# Shaping a nanobody against an NlpE domain

The target is the copper resistance protein NlpE N-terminal domain-containing protein from Alistipes putredinis, and the binder is a 125-residue nanobody.

Target sequence: MDPEGLGGRQVLVYEGTLPAASGDGITCVKLTIESREHSGDGTFTLERFYSEPDARRREVSVRRGRRYTLRGIPENADATVWQLVTEEGDETINLLKGGGDTLTLLDAKQRILPSVSGFELILKRKND

Starting nanobody: QVQLVESGGGSVQAGGSLRLSCAASGTTGSIIYAGWFRQAPGKEREGVAALDAVSGKTYYADSVKGRFTVSLDNAKNTVYLQMNSLKPEDTALYYCAAIFSPSSGSSLREFYIYWGQGTQVTVSA

Computed backbone of the complex, before any changes:
């Protein structure tokens, strides 16, 4: 084990939909998280794209930065939140960790937007 | 600063119609998402209708599909919910919510979900 006890390198991939601040509306996203197994911090790559009917992807943007781990939301003091901060420091995205390897969008005041059938702002871990 | 104000609630008999309005003020950003949610006493807030304002796609809970229509008037910065063929089980406090694009001149991109205060809809048998 390494001397800091942080564990080995880990890569996690999540997919789903999120709103885009750039005026592109709601886009598909692929979120890649790289961290040490036991670290609260890591890096991310967030790819935004539109999914075409014939399985083509049309890239909108790629953003990179740091992932931080925060604790607590107003509804649950024990909640785990992943905060993504872009390298430019100009965008922050808060994601609530949930069961079933899900990440749910939170706003800047850590409030959840309830889903409407067929439209969820949720990312799910991509498994084999 | 940003405010969403609902109106148009009230009491109607089953089979009746109501039109809810949700007027946005205090922002230079464009609506990118708008939604209607409802909460009956003792129950959790549930999604009723949503609009992706950029694509124009709309979404509805199965319980209201075909009876309710969500729409947006960009010029008035106002979201509507047309409710037809109302049933007693539609009785609830109705809230609008919206997400705006960043204001011009802002150097920080943050998402805020803005909520209105709610408007009561009561449907009697």

The starting design sits on a site made mostly of loops. Its CDR3 runs past target residues P19 to A21, D90 to T92 and D107 to L113, making backbone hydrogen bonds along the way. CDR1, CDR2 and the framework residues F37 and W115 cover much of the target loop from L113 to F119, and CDR2 also reaches the target's D24 to I26.

All structures and binding effects here are computed predictions, not measurements. Residues are numbered sequentially along each chain, with no antibody numbering scheme. Every change is made in the nanobody, on the best design so far, called the parent.

## Y33K

Is predicted binding diminished in the Y33K design? Yes, greatly. In the parent, this CDR1 tyrosine lies against the target's L113 and F119. With lysine, the model finds no reliable way to seat the nanobody, so there are no new contacts to read. A flexible, charged chain is probably a poor substitute for a broad ring between greasy side chains.

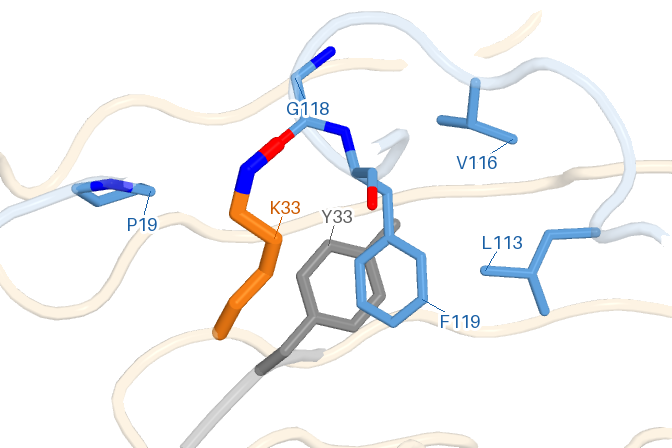
Y33K near the target's L113, V116 and F119, with the old side chain in gray, the new one in orange and target residues in blue. Here and below, any dashes link polar atoms that lie close in one sampled model; the text follows the consensus of the predictions, so the two can differ.

## D52S

Does D52S weaken or strengthen the modelled grip on the target? It weakens it. The CDR2 aspartate rests against the target's I26, while serine gives up that contact and hydrogen-bonds to the backbone of the target's D24. The new bond apparently does not make up for the shorter side chain.

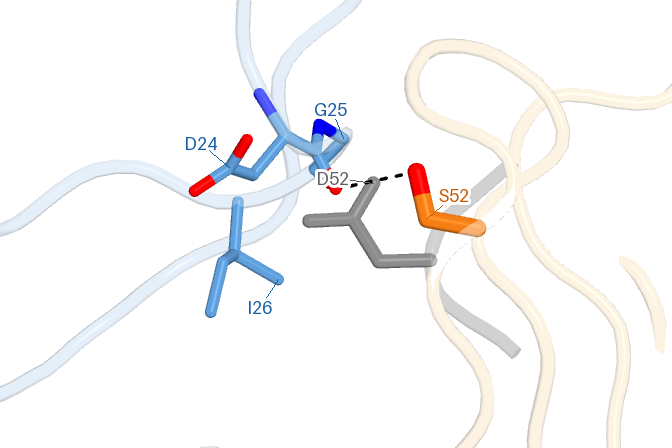
D52S beside target residues D24, G25 and I26.

## Y112D

Is the nanobody expected to bind worse than its parent after Y112D? Yes, it is. This CDR3 tyrosine leans on the target's A108 and K109. An aspartate might seem a natural partner for that lysine, but the design yields no trustworthy placement. The ring's broad surface may matter more than a possible charge pair.

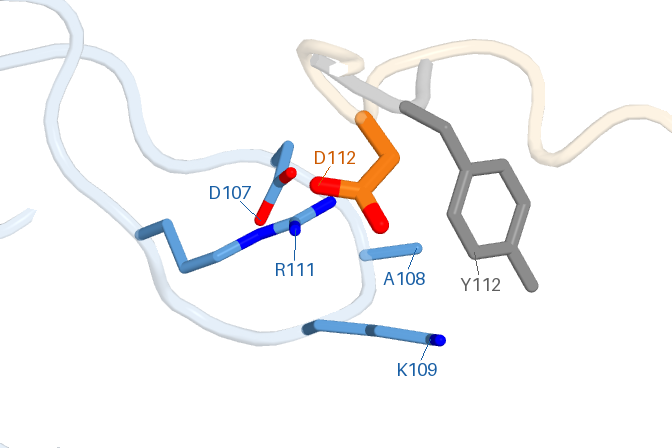
The Y112D design laid onto the parent's pose, with target residues D107, A108, K109 and R111.

## I99F

Does I99F help or hurt in the prediction? Neither. The CDR3 isoleucine only grazes the target's L113, whereas phenylalanine settles against the target's P19, L113 and L121. That looks like a good hydrophobic match, and the contacts do not explain why it brings no gain. The starting design remains the parent.

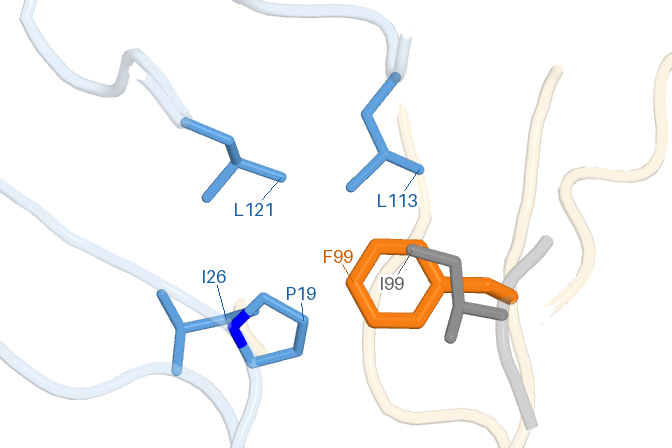
I99F among target residues P19, I26, L113 and L121.

## E110Q

How does E110Q rate for predicted binding: helpful, harmful or neutral? Helpful. The CDR3 glutamate hardly reaches the target's A108, and glutamine makes fuller contact with it. The two side chains are nearly the same size, so the benefit may come from losing the charge: a neutral amide is easier to tuck against a surface, particularly at a site with several acidic residues. E110Q is carried forward.

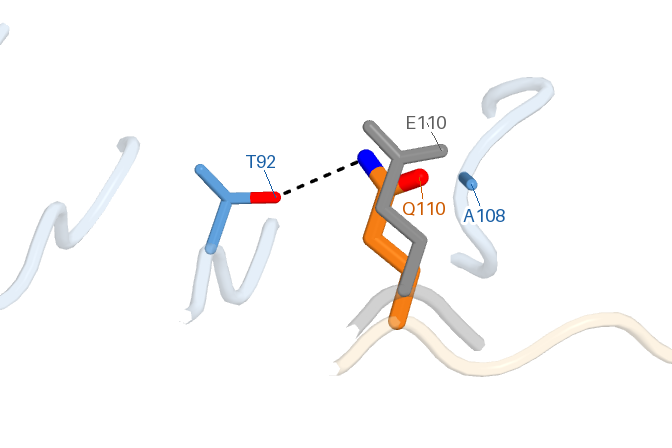
E110Q with the target's T92 and A108.

## P102S

Does P102S diminish computed binding? No, it stays about level. The CDR3 proline touches the target's A21 and S22 in the current parent. Serine keeps the A21 contact and adds a backbone-to-backbone hydrogen bond with it, while losing S22. Unlike proline, serine has a backbone NH to offer, but the exchange seems to be an even one, and proline stays.

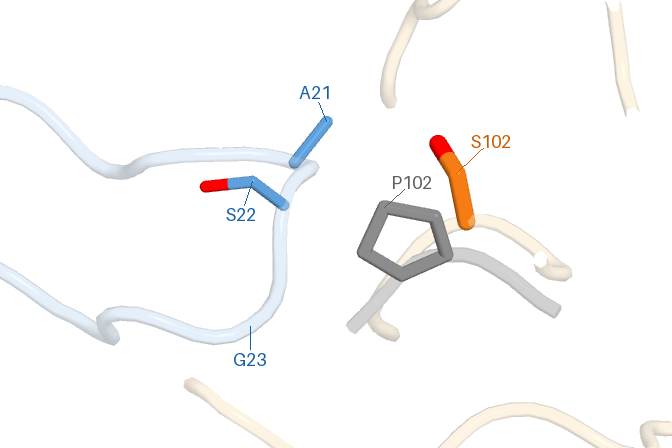
P102S next to target residues A21, S22 and G23.

## I113T

Is the predicted hold weaker or stronger with I113T? Weaker. This CDR3 isoleucine sits against the target's D107 and L113, and its backbone is hydrogen-bonded to the target's D107 and R111. Threonine loses those bonds and only brushes D107 and L113.

The neighbors suffer too: the binder's R109 loses its backbone bond with the target's T92, and the binder's Y112 leaves the target's K109. The hydrophobic bulk of isoleucine may help keep this whole stretch of CDR3 seated.

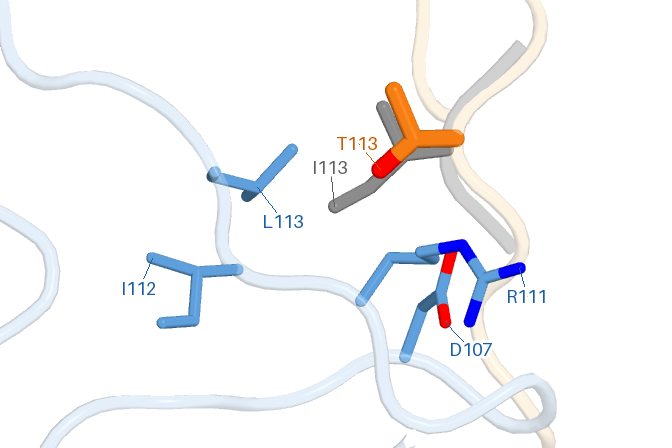
I113T against target residues D107, R111, I112 and L113.

## L108F

Does L108F make a worse binder than the parent in the model? No, about the same. The CDR3 leucine contacts the target's D90, and phenylalanine extends that contact to the target's G89. A glycine and an aspartate offer little greasy surface, which may be why the larger ring earns nothing. Leucine is kept.

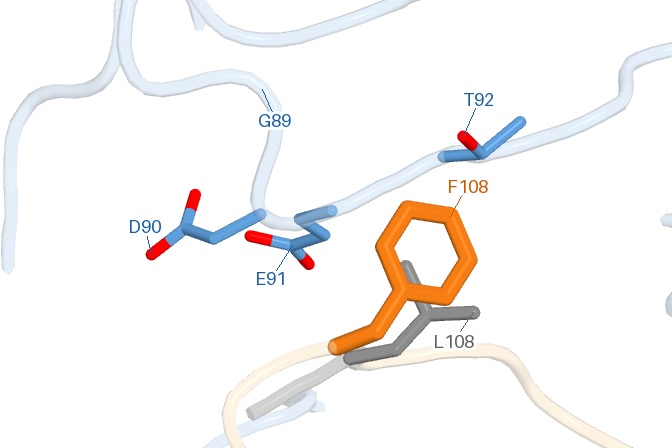
L108F alongside the target's G89 to T92.

## Y59E

Is Y59E expected to help or hurt? Neither. Glutamate touches the target's G118 and F119 just as the CDR2 tyrosine does, and the binder's D52 picks up a contact with F119. The binder's Y33 also meets F119, yet position 59 accepts a charged replacement, so sharing a partner does not make two tyrosines equally important. The parent is unchanged.

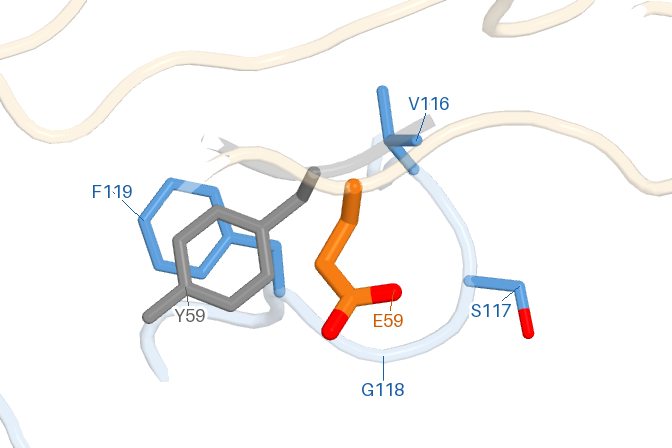
Y59E by target residues V116, S117, G118 and F119.

## S101D

Is the modelled effect of S101D good, bad or neutral? Good. The CDR3 serine just skims the target's G23, and aspartate lightly touches the target's A21, S22 and G23. Elsewhere, the binder's L108 gains a contact with the target's E91. These small differences do not fully explain the gain, though aspartate may help settle CDR3 against the target loop. S101D joins E110Q in the parent.

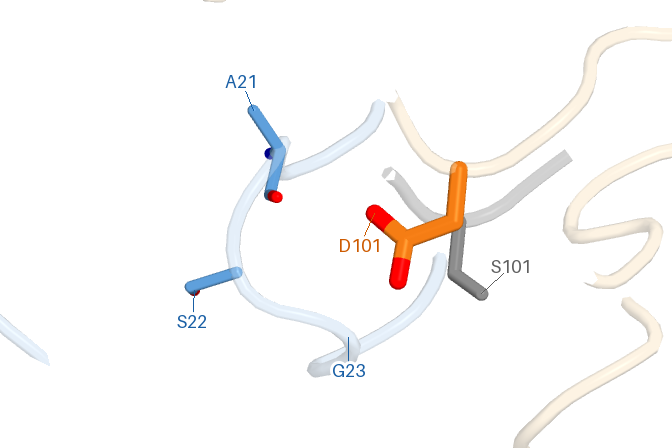
S101D near the target's A21, S22 and G23.

## F111N

Is computed binding diminished by F111N? Yes, sharply. This CDR3 phenylalanine covers the target's P19, A20 and A21, while its backbone pairs with that of the target's A108. Asparagine loses the pairing and makes only glancing contact with the target's P19, E91, T92 and I93.

The binder's D101 moves onto the target's G23, but the binder's L108 leaves the target's D90 and E91, and its F37 leaves the target's V116. Such scattered losses suggest that the ring is an anchor, supplying nonpolar surface that a small amide cannot.

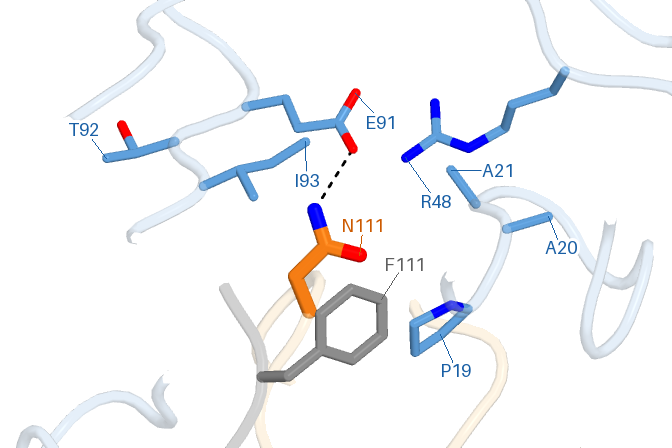
F111N with target residues P19 to A21, R48 and E91 to I93.

## Y33N

Does Y33N loosen or tighten the predicted grip? It loosens it greatly. The tyrosine's contacts with the target's L113 and F119 give way to a complex that cannot be modelled with any certainty. Asparagine is neutral, so lysine's charge is unlikely to be the whole story at this position. What both replacements lack is the large aromatic ring.

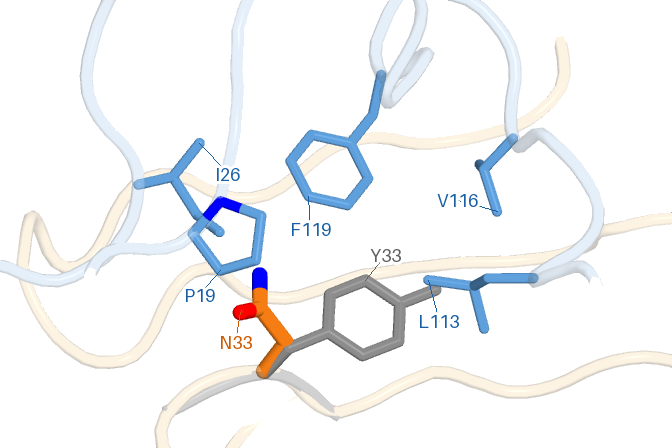
The Y33N design laid onto the parent's pose, with target residues P19, I26, L113, V116 and F119.

## D52N

Should we expect worse binding than the parent's after D52N? No, much the same. Asparagine trades the aspartate's contact with the target's I26 for a hydrogen bond to that residue's backbone. It matches aspartate in size but has no charge, which suggests that the charge is not essential here. The change is not carried forward.

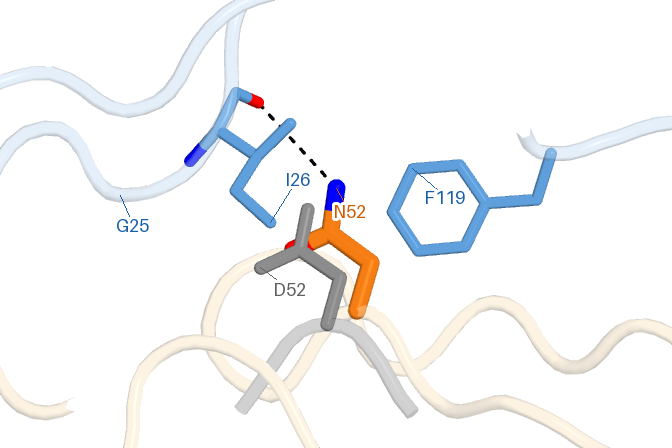
D52N beside the target's G25, I26 and F119.

## D52E

Does D52E help or hurt modelled binding? It helps. Glutamate keeps the contact with the target's I26 and, being one carbon longer, also reaches the target's F119. The binder's I32 now meets the target's P19 and I26, and the backbone of the binder's Y60 hydrogen-bonds to the target's S117, although the binder's Y59 slips off the target's G118.

Reach offers a likely reading of this position: shorter serine does worse, similarly sized asparagine holds level, and longer glutamate does better. D52E is carried forward.

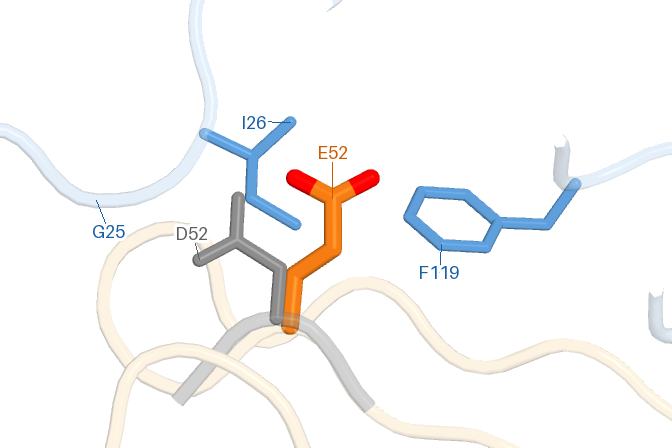
D52E with target residues G25, I26 and F119.

## I113Q

Does the prediction rate I113Q as a gain, a loss or neutral? A loss. Like isoleucine, glutamine contacts the target's D107 and L113 and keeps a backbone bond to D107. Its side chain adds hydrogen bonds to D107 and to the backbone of the target's R111 and I112, but the binder's backbone bond to R111 and the snug contact with I112 are gone.

Farther away, the binder's Y33 leaves the target's L113 and bonds to the backbone of the target's P114. The binder's Y59 gains the target's V116 and G118, while its Y60 loses the bond to the target's S117. As with threonine, a polar replacement seems to disturb the wider fit, and extra hydrogen bonds do not compensate. Isoleucine stays.

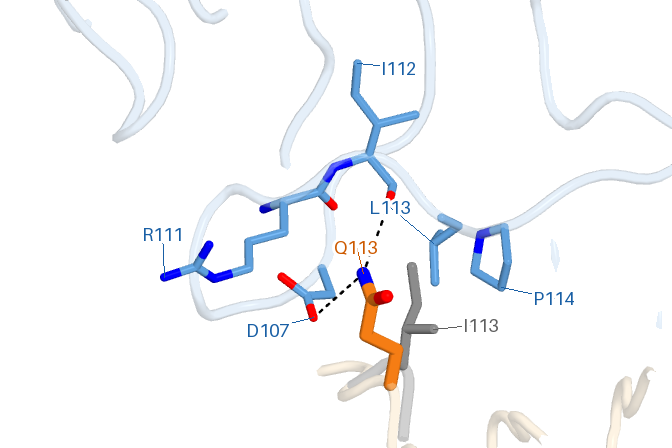
I113Q among target residues D107 and R111 to P114.

## The final design

The best design is D52E/S101D/E110Q, which is predicted to bind far better than the start and has a confidently modelled interface.

Final nanobody: QVQLVESGGGSVQAGGSLRLSCAASGTTGSIIYAGWFRQAPGKEREGVAALEAVSGKTYYADSVKGRFTVSLDNAKNTVYLQMNSLKPEDTALYYCAAIFDPSSGSSLRQFYIYWGQGTQVTVSA

In this model, the binder's E52 spans the target's I26 and F119, its D101 hydrogen-bonds to the backbone of the target's G23, and its Q110 hydrogen-bonds to the target's T92. The binder's R109 forms a salt bridge with the target's D90, though it still lies near the like charge of the target's R63.

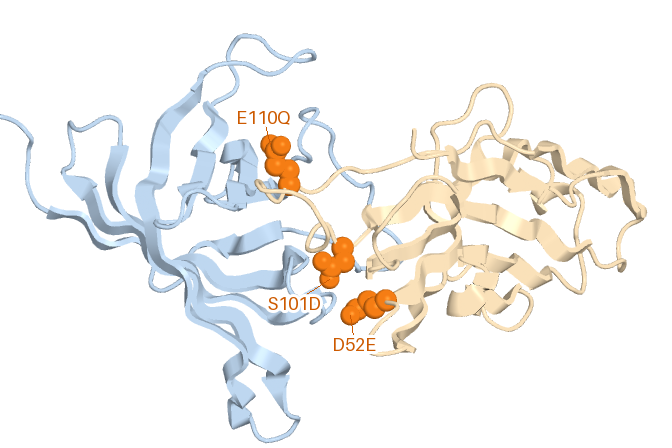
The whole final complex, with the target in pale blue, the binder in pale orange and the side chains that differ from the start as orange spheres.

## What this target wants

The predictions favor large aromatic and hydrophobic side chains at the heart of the interface. The binder's Y33, against the target's L113 and F119, and its F111, over the target's P19 to A21, appear to matter most. The binder's Y112 on the target's A108 and K109, and its I113 by the target's D107 and L113, also carry weight. Every polar or charged replacement tried at these positions lowers predicted binding, even one that adds hydrogen bonds.

Around that core, the models favor modest polar adjustments in the binder: a side chain at 52 long enough to reach both I26 and F119 on the target, aspartate at 101 beside the target's A21 to G23, and neutral glutamine at 110. Binder positions 59 and 102 tolerate the changes tried, and larger rings at 99 and 108 add contacts without predicted benefit. The moves to avoid are shortening position 52 and giving up the core's nonpolar surface for a hoped-for charge pair or hydrogen bond.